Substitutions in a minibinder against a DUF4262 domain-containing protein

The starting design is a four-helix minibinder of 75 residues that sits against the helices and loops of its target, a DUF4262 domain-containing protein. All structures and effects described here are predictions from a structural model, unverified by experiment.

Target sequence: MNFFYFDDPERKLDAWSRDMMDKHGWYVHFVPNDDNFPNHINYHTHGLPESFGHPDLQICFPLSTEVAHQILSCIIDQIKNGEHFEPNRRYEKKVGNNLSVEFIEAIEYNRKLLRVVFPNKDGNYEGEVFSAQFEYTGI

Starting binder: MSEEKRREARRKLEEALEAAKRGDPDAKRRVADVVAEYLFPGNEEAAERIRRTMLEKPLSHSQLESQAKTLLELF

A model of the two together, with the target as the first chain:
């Protein structure tokens, strides 16, 4: 799994990122917890708008990099096949092949993202859901 | 995912977490198998990639426990 480990959100595109854009049309940036949001994990994509006409995606859930990347890959494969995901709508069995998800709009450094929101362990949003998914507000 | 499959996945993941806590060398493989089988069923390419990449990554026991605990929030 080829994530850049990057704790400075102002970092510019580099040779690795250009190669990923040339080969795949997208890549993932991992931002671990920072001093302002110590319990916040941020995986987000670059390239989806220019390559596929879709907002970039974000995961704010403390999955391992391998799992997070594979979930994003599965969602992006559906985007490549013509799916356009909308915020505040339940998508069953279309994402992660077995996982229901919703999306919410998010902003990161004036860039619009679509955040993947995972359900509770019962597969719905009626009970306790990992609340930190909703707290990142970026600038 | 059916309630039966979710319960099965949760049981296997709880067992993998306990294996990780006691330092069982099989614990990482058990976690990878749950992800591959229950998160990406019917997607053999994704399942194979998960198994390969997770098993290749060196992880401490506490890192593996943390990953298993996080995954339990999904099942």
């Amino acid at each position: 799994m080829n994530f850049f480990y990057f704790d400075d959100p102002e970092r510019k595109l580099d040779a690795w990122s250009r190669d990923m854009m040339d080969k795949h049309g997208w890549y993932v940036h991992f931002v671990p917890n920072d001093d302002n949001f110590p319990n916040h994990i941020n995986y987000h994509t670059h390239g989806l708008p220019e390559s596929f006409g879709h907002p970039d995606l974000q995961i704010c859930f403390p999955l391992s990099t391998e799992v997070a990347h594979q979930i994003l890959s599965c969602i992006i494969d559906q985007i490549k096949n013509g799916e356009h995901f909308e915020p505040n709508r339940r998508y069953e069995k279309k994402v992660g092949n077995n996982l229901s998800v919703e999306f919410i709009e998010a902003i990161e450094y004036n860039r619009k993202l679509l955040r993947v929101v995972f359900p509770n362990k019962d597969g719905n949003y009626e009970g306790e859901v990992f609340s930190a998914q909703f707290e990142y507000t970026g600038i | 995912m059916s309630e039966e499959k979710r319960r099965e996945a949760r049981r296997k993941l709880e067992e993998a977490l306990e294996a990780a806590k006691r330092g069982d060398p099989d614990a990482k493989r058990r976690v990878a198998d749950v992800v591959a089988e229950y998160l990406f069923p019917g997607n053999e390419e994704a399942a194979e990639r998960i198994r390969r990449t997770m098993l290749e990554k060196p992880l401490s026991h506490s890192q593996l426990e943390s990953q298993a605990k996080t995954l339990l929030e999904l099942f």

Target residues are always marked as such; all others belong to the binder. From helix 2, Val35 meets target Val67, Leu39 meets target Leu99, and Phe40 lies across target Gln70, Ile71 and Cys74. Helix 3 rests Ile50 on target Val67 and Gln70. Helix 4 sets Thr70 against target Phe61, Pro62 and Leu63, and Leu74 against target Phe61 and Phe118. Each variant is made from and compared with the reference, the best design so far.

Problem: How is L39F+L74Q predicted to alter the interaction with the target?

Solution: It is greatly diminished, and the binder cannot be placed reliably. Leu39 becomes bulkier beside target Leu99, while Leu74 turns polar beside target Phe61 and Phe118. Crowding, lost hydrophobic packing or both may be responsible.

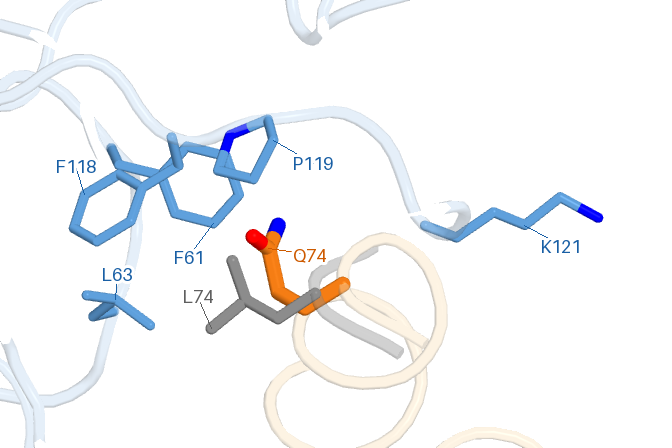
L74Q is laid onto the reference pose near target Phe61 and Phe118, with the old side chain gray, the new one orange and target residues blue. Each close-up shows one of several predicted models, with close polar atoms joined by dashes; some don't hold up in repeat predictions, and the text doesn't count them.

Problem: Does Q67H+L71M retain, exceed or fall short of the reference's predicted binding?

Solution: It falls far short. In helix 4, His67 still rests on target Ser64, and Met71 grazes target Leu63 as leucine does. These local contacts do not explain the drop, although elsewhere Phe40 loses target Ile71.

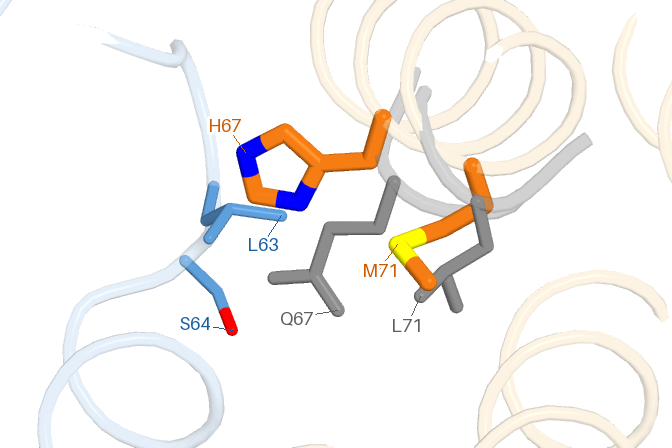
Q67H+L71M is shown beside target Leu63 and Ser64.

Problem: Assume Y38F+A46P is introduced. Is binding predicted to drop?

Solution: Yes, steeply. Phe38 keeps the backbone hydrogen bond to target Asn98, which needs no tyrosine hydroxyl. Pro46 gives up most of alanine's contact with target Gln70, and Phe40 loses target Ile71. Proline's rigid backbone may unsettle helix 3, but its effect is not isolated.

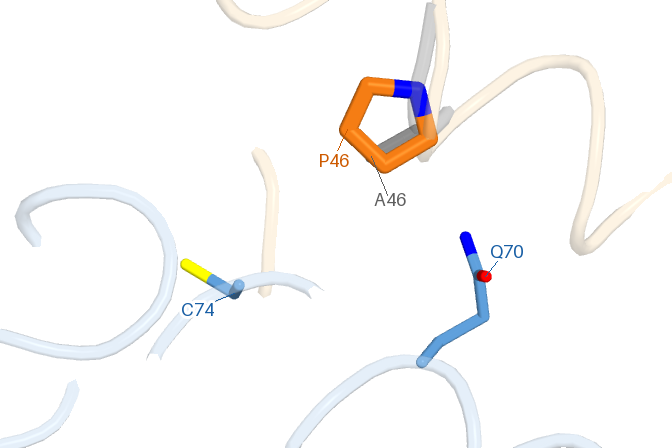
A46P is shown with target Gln70 and Cys74.

Problem: Plainly, is Y38W+L39E expected to help or harm binding?

Solution: It is expected to harm it badly, and no dependable pose emerges. Tryptophan adds bulk near target Asn98, while glutamate brings a charge to where Leu39 meets target Leu99. Burying an unpaired charge is costly, which may contribute.

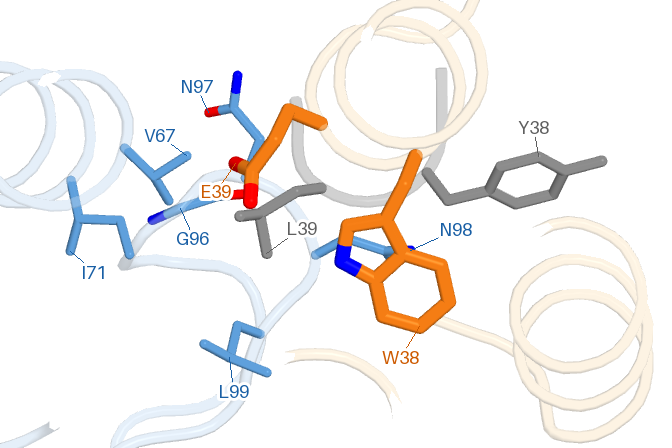
Y38W+L39E is laid onto the reference pose near target Asn98 and Leu99.

Problem: Will F40L+Q67H let the binder engage the target more strongly?

Solution: No, much less strongly, by prediction. Leu40 reaches target Gln70 but misses target Ile71 and Cys74, which the broader ring covers. His67 leaves target Ser64 and only brushes target Pro62. The pose shifts, parting Pro41 from target Asn98 and breaking Arg49's hydrogen bond to target Gln70.

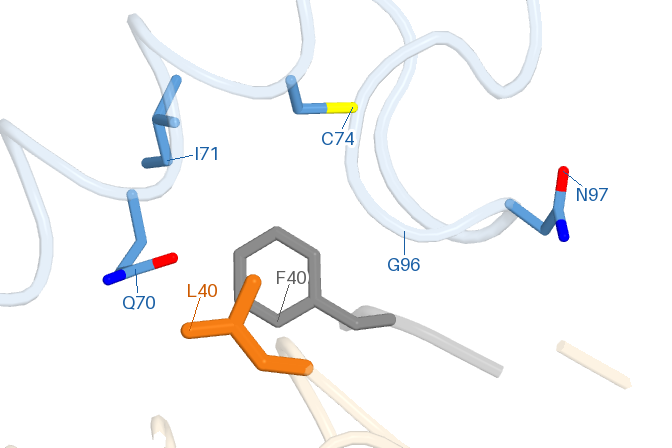
F40L is shown with target Gln70, Ile71 and Cys74.

Problem: How does V35A+Y38F+E73Q alter the modelled interaction?

Solution: It is diminished. Alanine seems too short to keep Val35's contact with target Val67, while Phe38 preserves the backbone bond to target Asn98. In helix 4, Gln73 trades glutamate's glancing contacts for packing against target Phe130, without rescuing the variant.

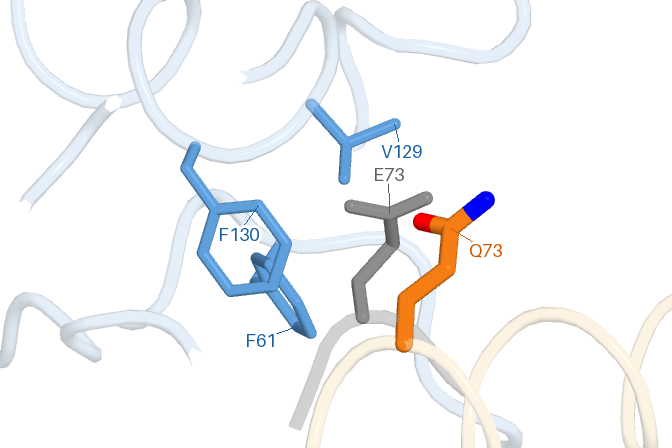
E73Q is shown with target Phe61, Val129 and Phe130.

Problem: Does K57S+L59F match, exceed or fall short of the reference in computed binding?

Solution: It exceeds it. In the loop between helices 3 and 4, Ser57 replaces lysine's salt bridge to target Glu66 with a hydrogen bond. Phe59 lies against that same glutamate, whereas Leu59 has no steady partner. Together they may outweigh the hydrogen bonds lost from Met1 to target Asn98 and from Arg49 to target Gln70. Both substitutions are carried forward in the new reference.

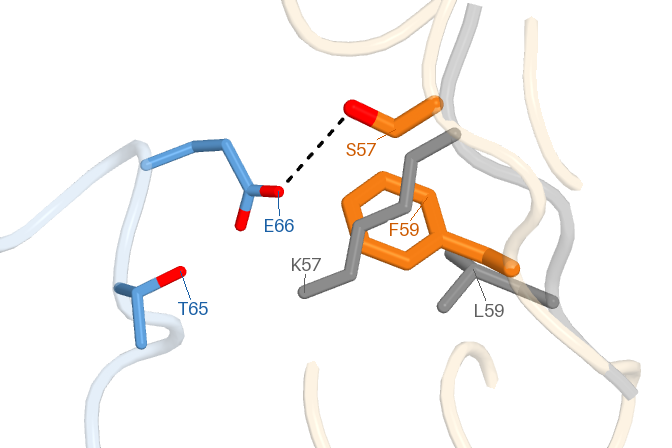
K57S+L59F is shown beside target Thr65 and Glu66.

Problem: Suppose R6K+L39N+G42T is introduced. Is binding predicted to drop?

Solution: Yes, sharply, with no reliable placement. Lys6 keeps helix 1's positive charge near target Lys121, but Asn39 offers a polar amide to target Leu99, and threonine replaces a flexible loop glycine near target Asn97. Either of the latter two could spoil the fit.

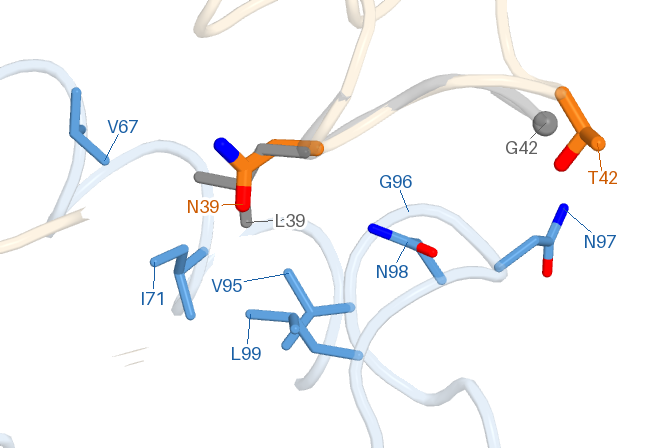
L39N+G42T is laid onto the reference pose near target Asn97 and Leu99.

Problem: Does F40T+G42Y+T70M help or harm predicted binding?

Solution: It harms it severely, leaving the pose uncertain. Threonine probably cannot span Phe40's patch, which now includes target Val95, and Tyr42 adds bulk to the loop. Met70 lacks the hydroxyl of Thr70, a residue that hydrogen-bonds to the backbone of target Pro62. These effects cannot be separated.

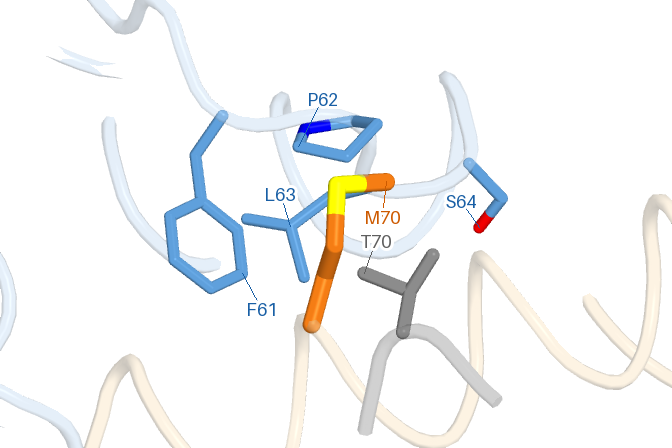
T70M is laid onto the reference pose near target Phe61 and Pro62.

Problem: Will R49A+L74V give a stronger hold on the target?

Solution: No, a far weaker one is predicted. Position 49 only skims target Gln70 either way. Val74 keeps target Phe61 and adds target Leu99, and Met54 gains target Glu66, but Phe40 loses target Ile71 and Ile50 loses target Glu66. The shorter valine may seat the binder differently.

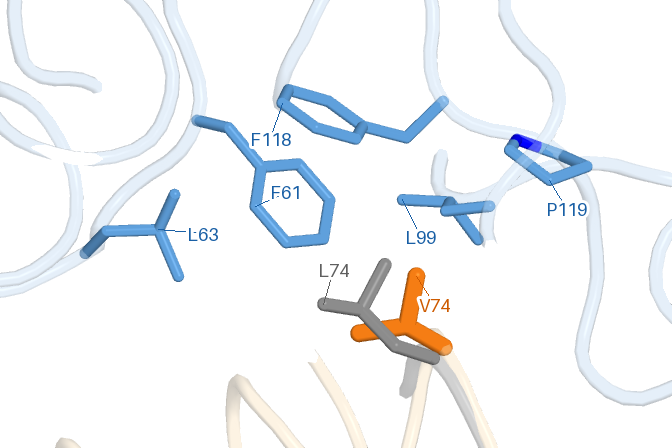
L74V is shown with target Phe61, Leu99 and Phe118.

Problem: What does M1F+I50L+E73V do to the computed interaction?

Solution: It greatly diminishes it. Phe1 keeps the contact with target Asn98, and Val73 that with target Phe130. Leu50, however, holds target Glu66 while losing target Val67 and Gln70, suggesting that isoleucine's branching matters. Arg6, Val35 and Phe40 also lose packing.

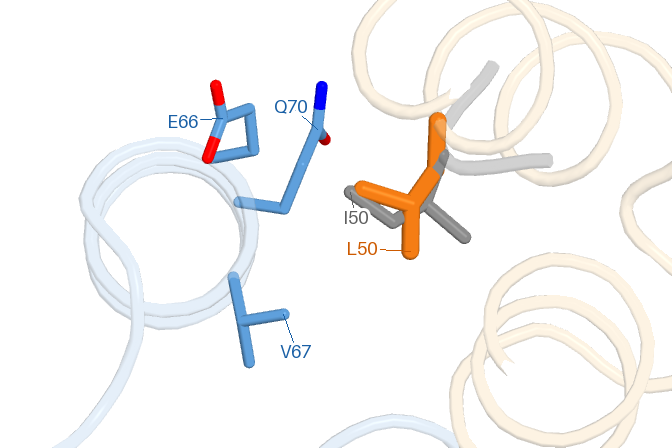
I50L is shown with target Glu66, Val67 and Gln70.

Problem: Does Y38F+F40M+F59L retain, exceed or fall short of the reference's modelled binding?

Solution: It falls far short. Met40 keeps target Gln70 but gives up target Ile71, Cys74 and Val95, and Leu59 leaves target Glu66. Phe38 adds packing against target Asn98, and Pro41 and Met54 gain contacts too, apparently not enough to replace the lost rings.

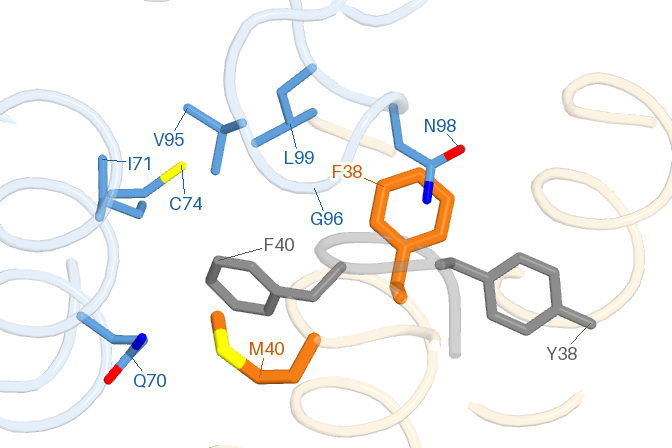
Y38F+F40M is shown with target Gln70, Ile71, Cys74, Val95 and Asn98.

Problem: Assume R10T+L72K+L74G is introduced. Is binding expected to drop?

Solution: Yes, a large drop is predicted, with no trustworthy pose. Neither Arg10 nor Leu72 steadily touches the target, whereas Leu74 rests on target Phe61. Glycine removes that side chain and tends to weaken helices, making it the likeliest cause, though the others could affect the fold.

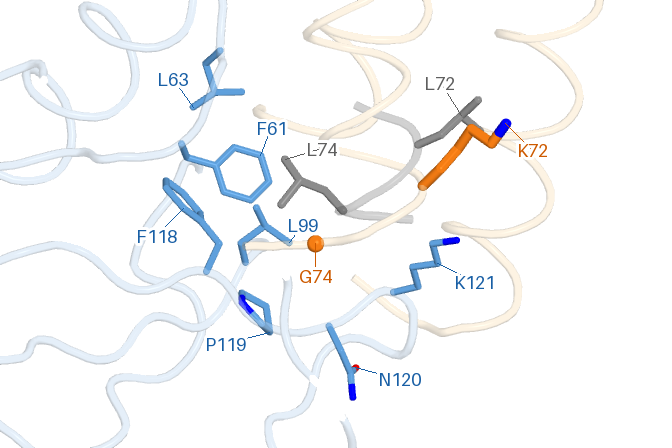
L72K+L74G is laid onto the reference pose near target Phe61, Phe118 and Lys121.

Problem: Put plainly, does F59Y+L71V+F75I help or harm modelled binding?

Solution: It harms it greatly. The ring at position 59 moves from target Glu66 to target Ser64, Val71 loses a faint contact with target Leu63, and position 75 still just grazes target Lys121. Glu73 gains a backbone hydrogen bond with that lysine, but Thr70 loses its bond to target Pro62, and Arg6 and Val35 lose packing.

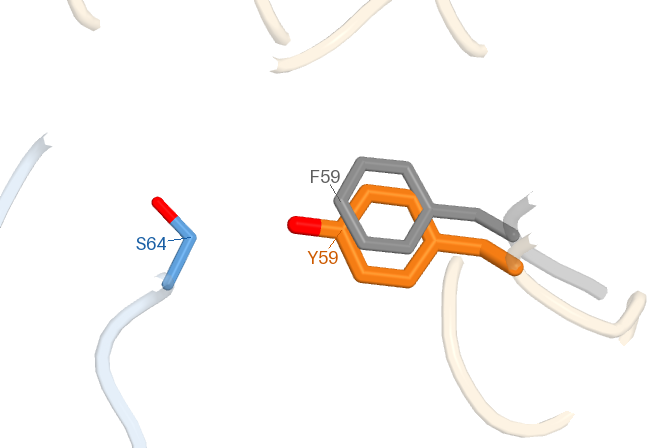
F59Y is shown near target Ser64, with the reference binder laid onto the variant's pose.

Problem: Will R49S+E73Q+L74Y let the binder engage more strongly?

Solution: No, far less strongly in the prediction, which yields no settled pose. Arg49 hardly touches target Gln70, and Gln73 can pack against target Phe130, as seen earlier. Suspicion therefore falls on Tyr74, perhaps too large for leucine's place beside target Phe61.

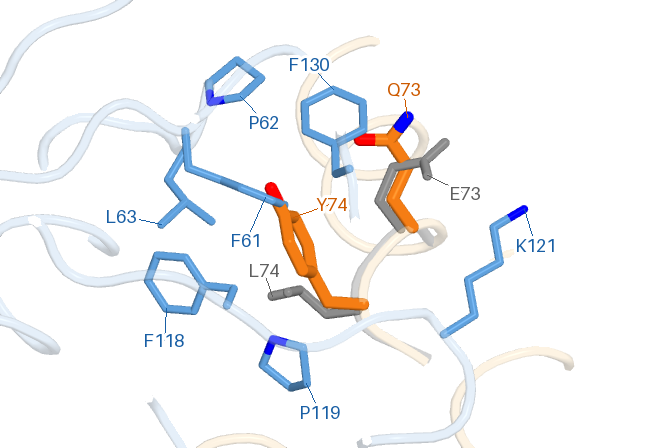
E73Q+L74Y is laid onto the reference pose near target Phe61, Phe118 and Phe130.

Problem: How does L39V+G42Y+M54V alter the predicted interaction?

Solution: It is much diminished, and the binder's placement is unclear. Valine shortens position 39's reach toward target Leu99, tyrosine may strain the loop near target Asn97, and Val54 replaces a helix 3 methionine that brushes target Glu66 and Val67. Valine also favors helices less than either residue it replaces.

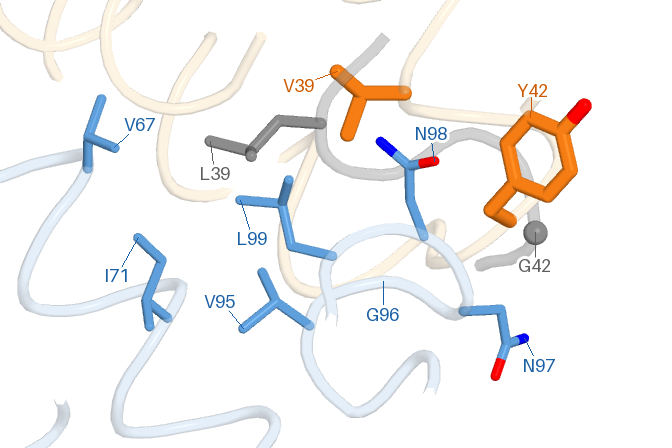
L39V+G42Y is laid onto the reference pose near target Asn97 and Leu99.

Problem: Does P41A+E73Y+F75I retain, exceed or fall short of the reference's predicted binding?

Solution: It exceeds it. Pro41's packing against target Asn98 gives way to a backbone-to-backbone hydrogen bond between Ala41 and target Asn97, and Asn43 now bonds to the backbone of target Val95. Removing proline plausibly frees the loop to do this. Tyr73 covers target Val129 as well as target Phe130, while Ile75 remains marginal. Arg6 and Gln67 lose packing. No substitution can be credited alone, and all three enter the reference.

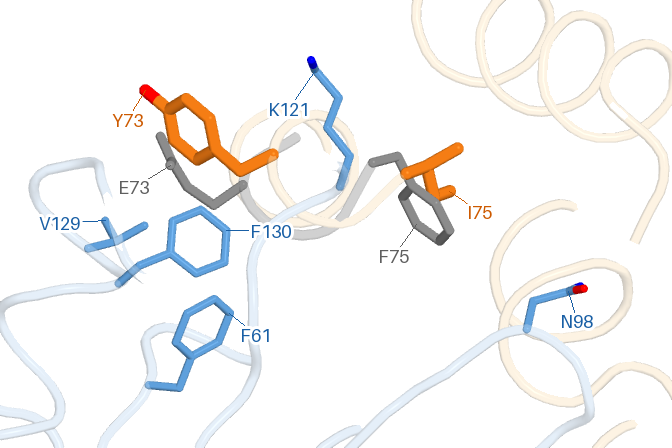
E73Y+F75I is shown with target Lys121, Val129 and Phe130.

Problem: Suppose L39Y+F40L+S57Y is introduced. Is binding predicted to drop?

Solution: Yes, heavily, and no convincing pose remains. Leu39 now only skims target Val67, Val95, Gly96 and Leu99, yet tyrosine may not fit there. Leu40 removes the broad ring, and Tyr57 replaces the small serine bonded to target Glu66. Any of these could contribute.

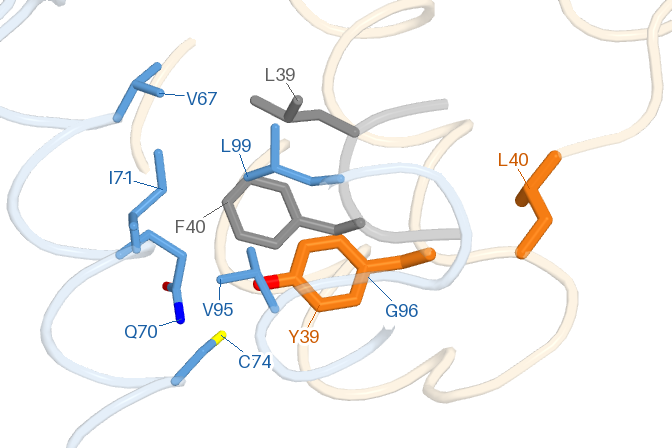
L39Y+F40L is laid onto the reference pose near target Val67, Ile71, Val95 and Leu99.

The best design carries P41A+K57S+L59F+E73Y+F75I and is predicted to bind far better than the start, with a confidently modelled interface.

Final binder: MSEEKRREARRKLEEALEAAKRGDPDAKRRVADVVAEYLFAGNEEAAERIRRTMLESPFSHSQLESQAKTLLYLI

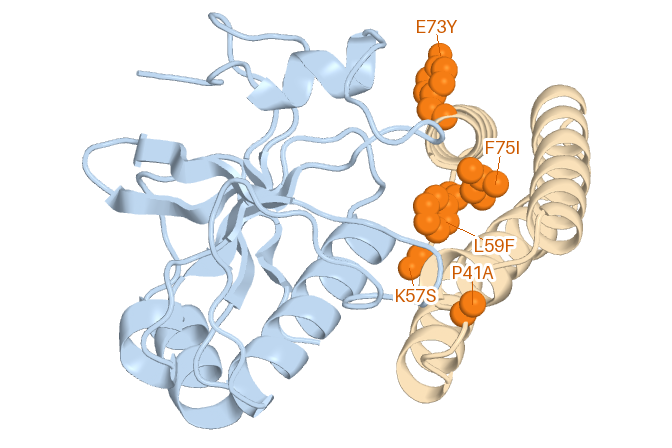
The final complex shows the target in pale blue and the binder in pale orange, with side chains that differ from the start as orange spheres.

What, then, does this target want? The predictions favor a hydrophobic face of well-matched shapes: the ring of Phe40 across target Gln70, Ile71, Cys74 and Val95, branched Val35 and Ile50 on target Val67, and medium-sized Leu74 against target Phe61 and Phe130. Around it, they favor small hydroxyl side chains, with Ser57 bonding to target Glu66 and Thr70 to the backbone of target Pro62, while Gln67 bonds to target Ser64. They also favor Phe59 over target Ser64 and Glu66, Tyr73 over target Val129 and Phe130, and a loop whose Ala41 and Asn43 can bond to the target's backbone.

The predictions argue against removing the ring at position 40, replacing Gly42, or making Leu39 or Leu74 polar, smaller or aromatic. Every variant that alters Leu39 loses a reliable pose, despite that residue's modest contacts. Because the substitutions always come in groups, each preference for a single position remains an inference.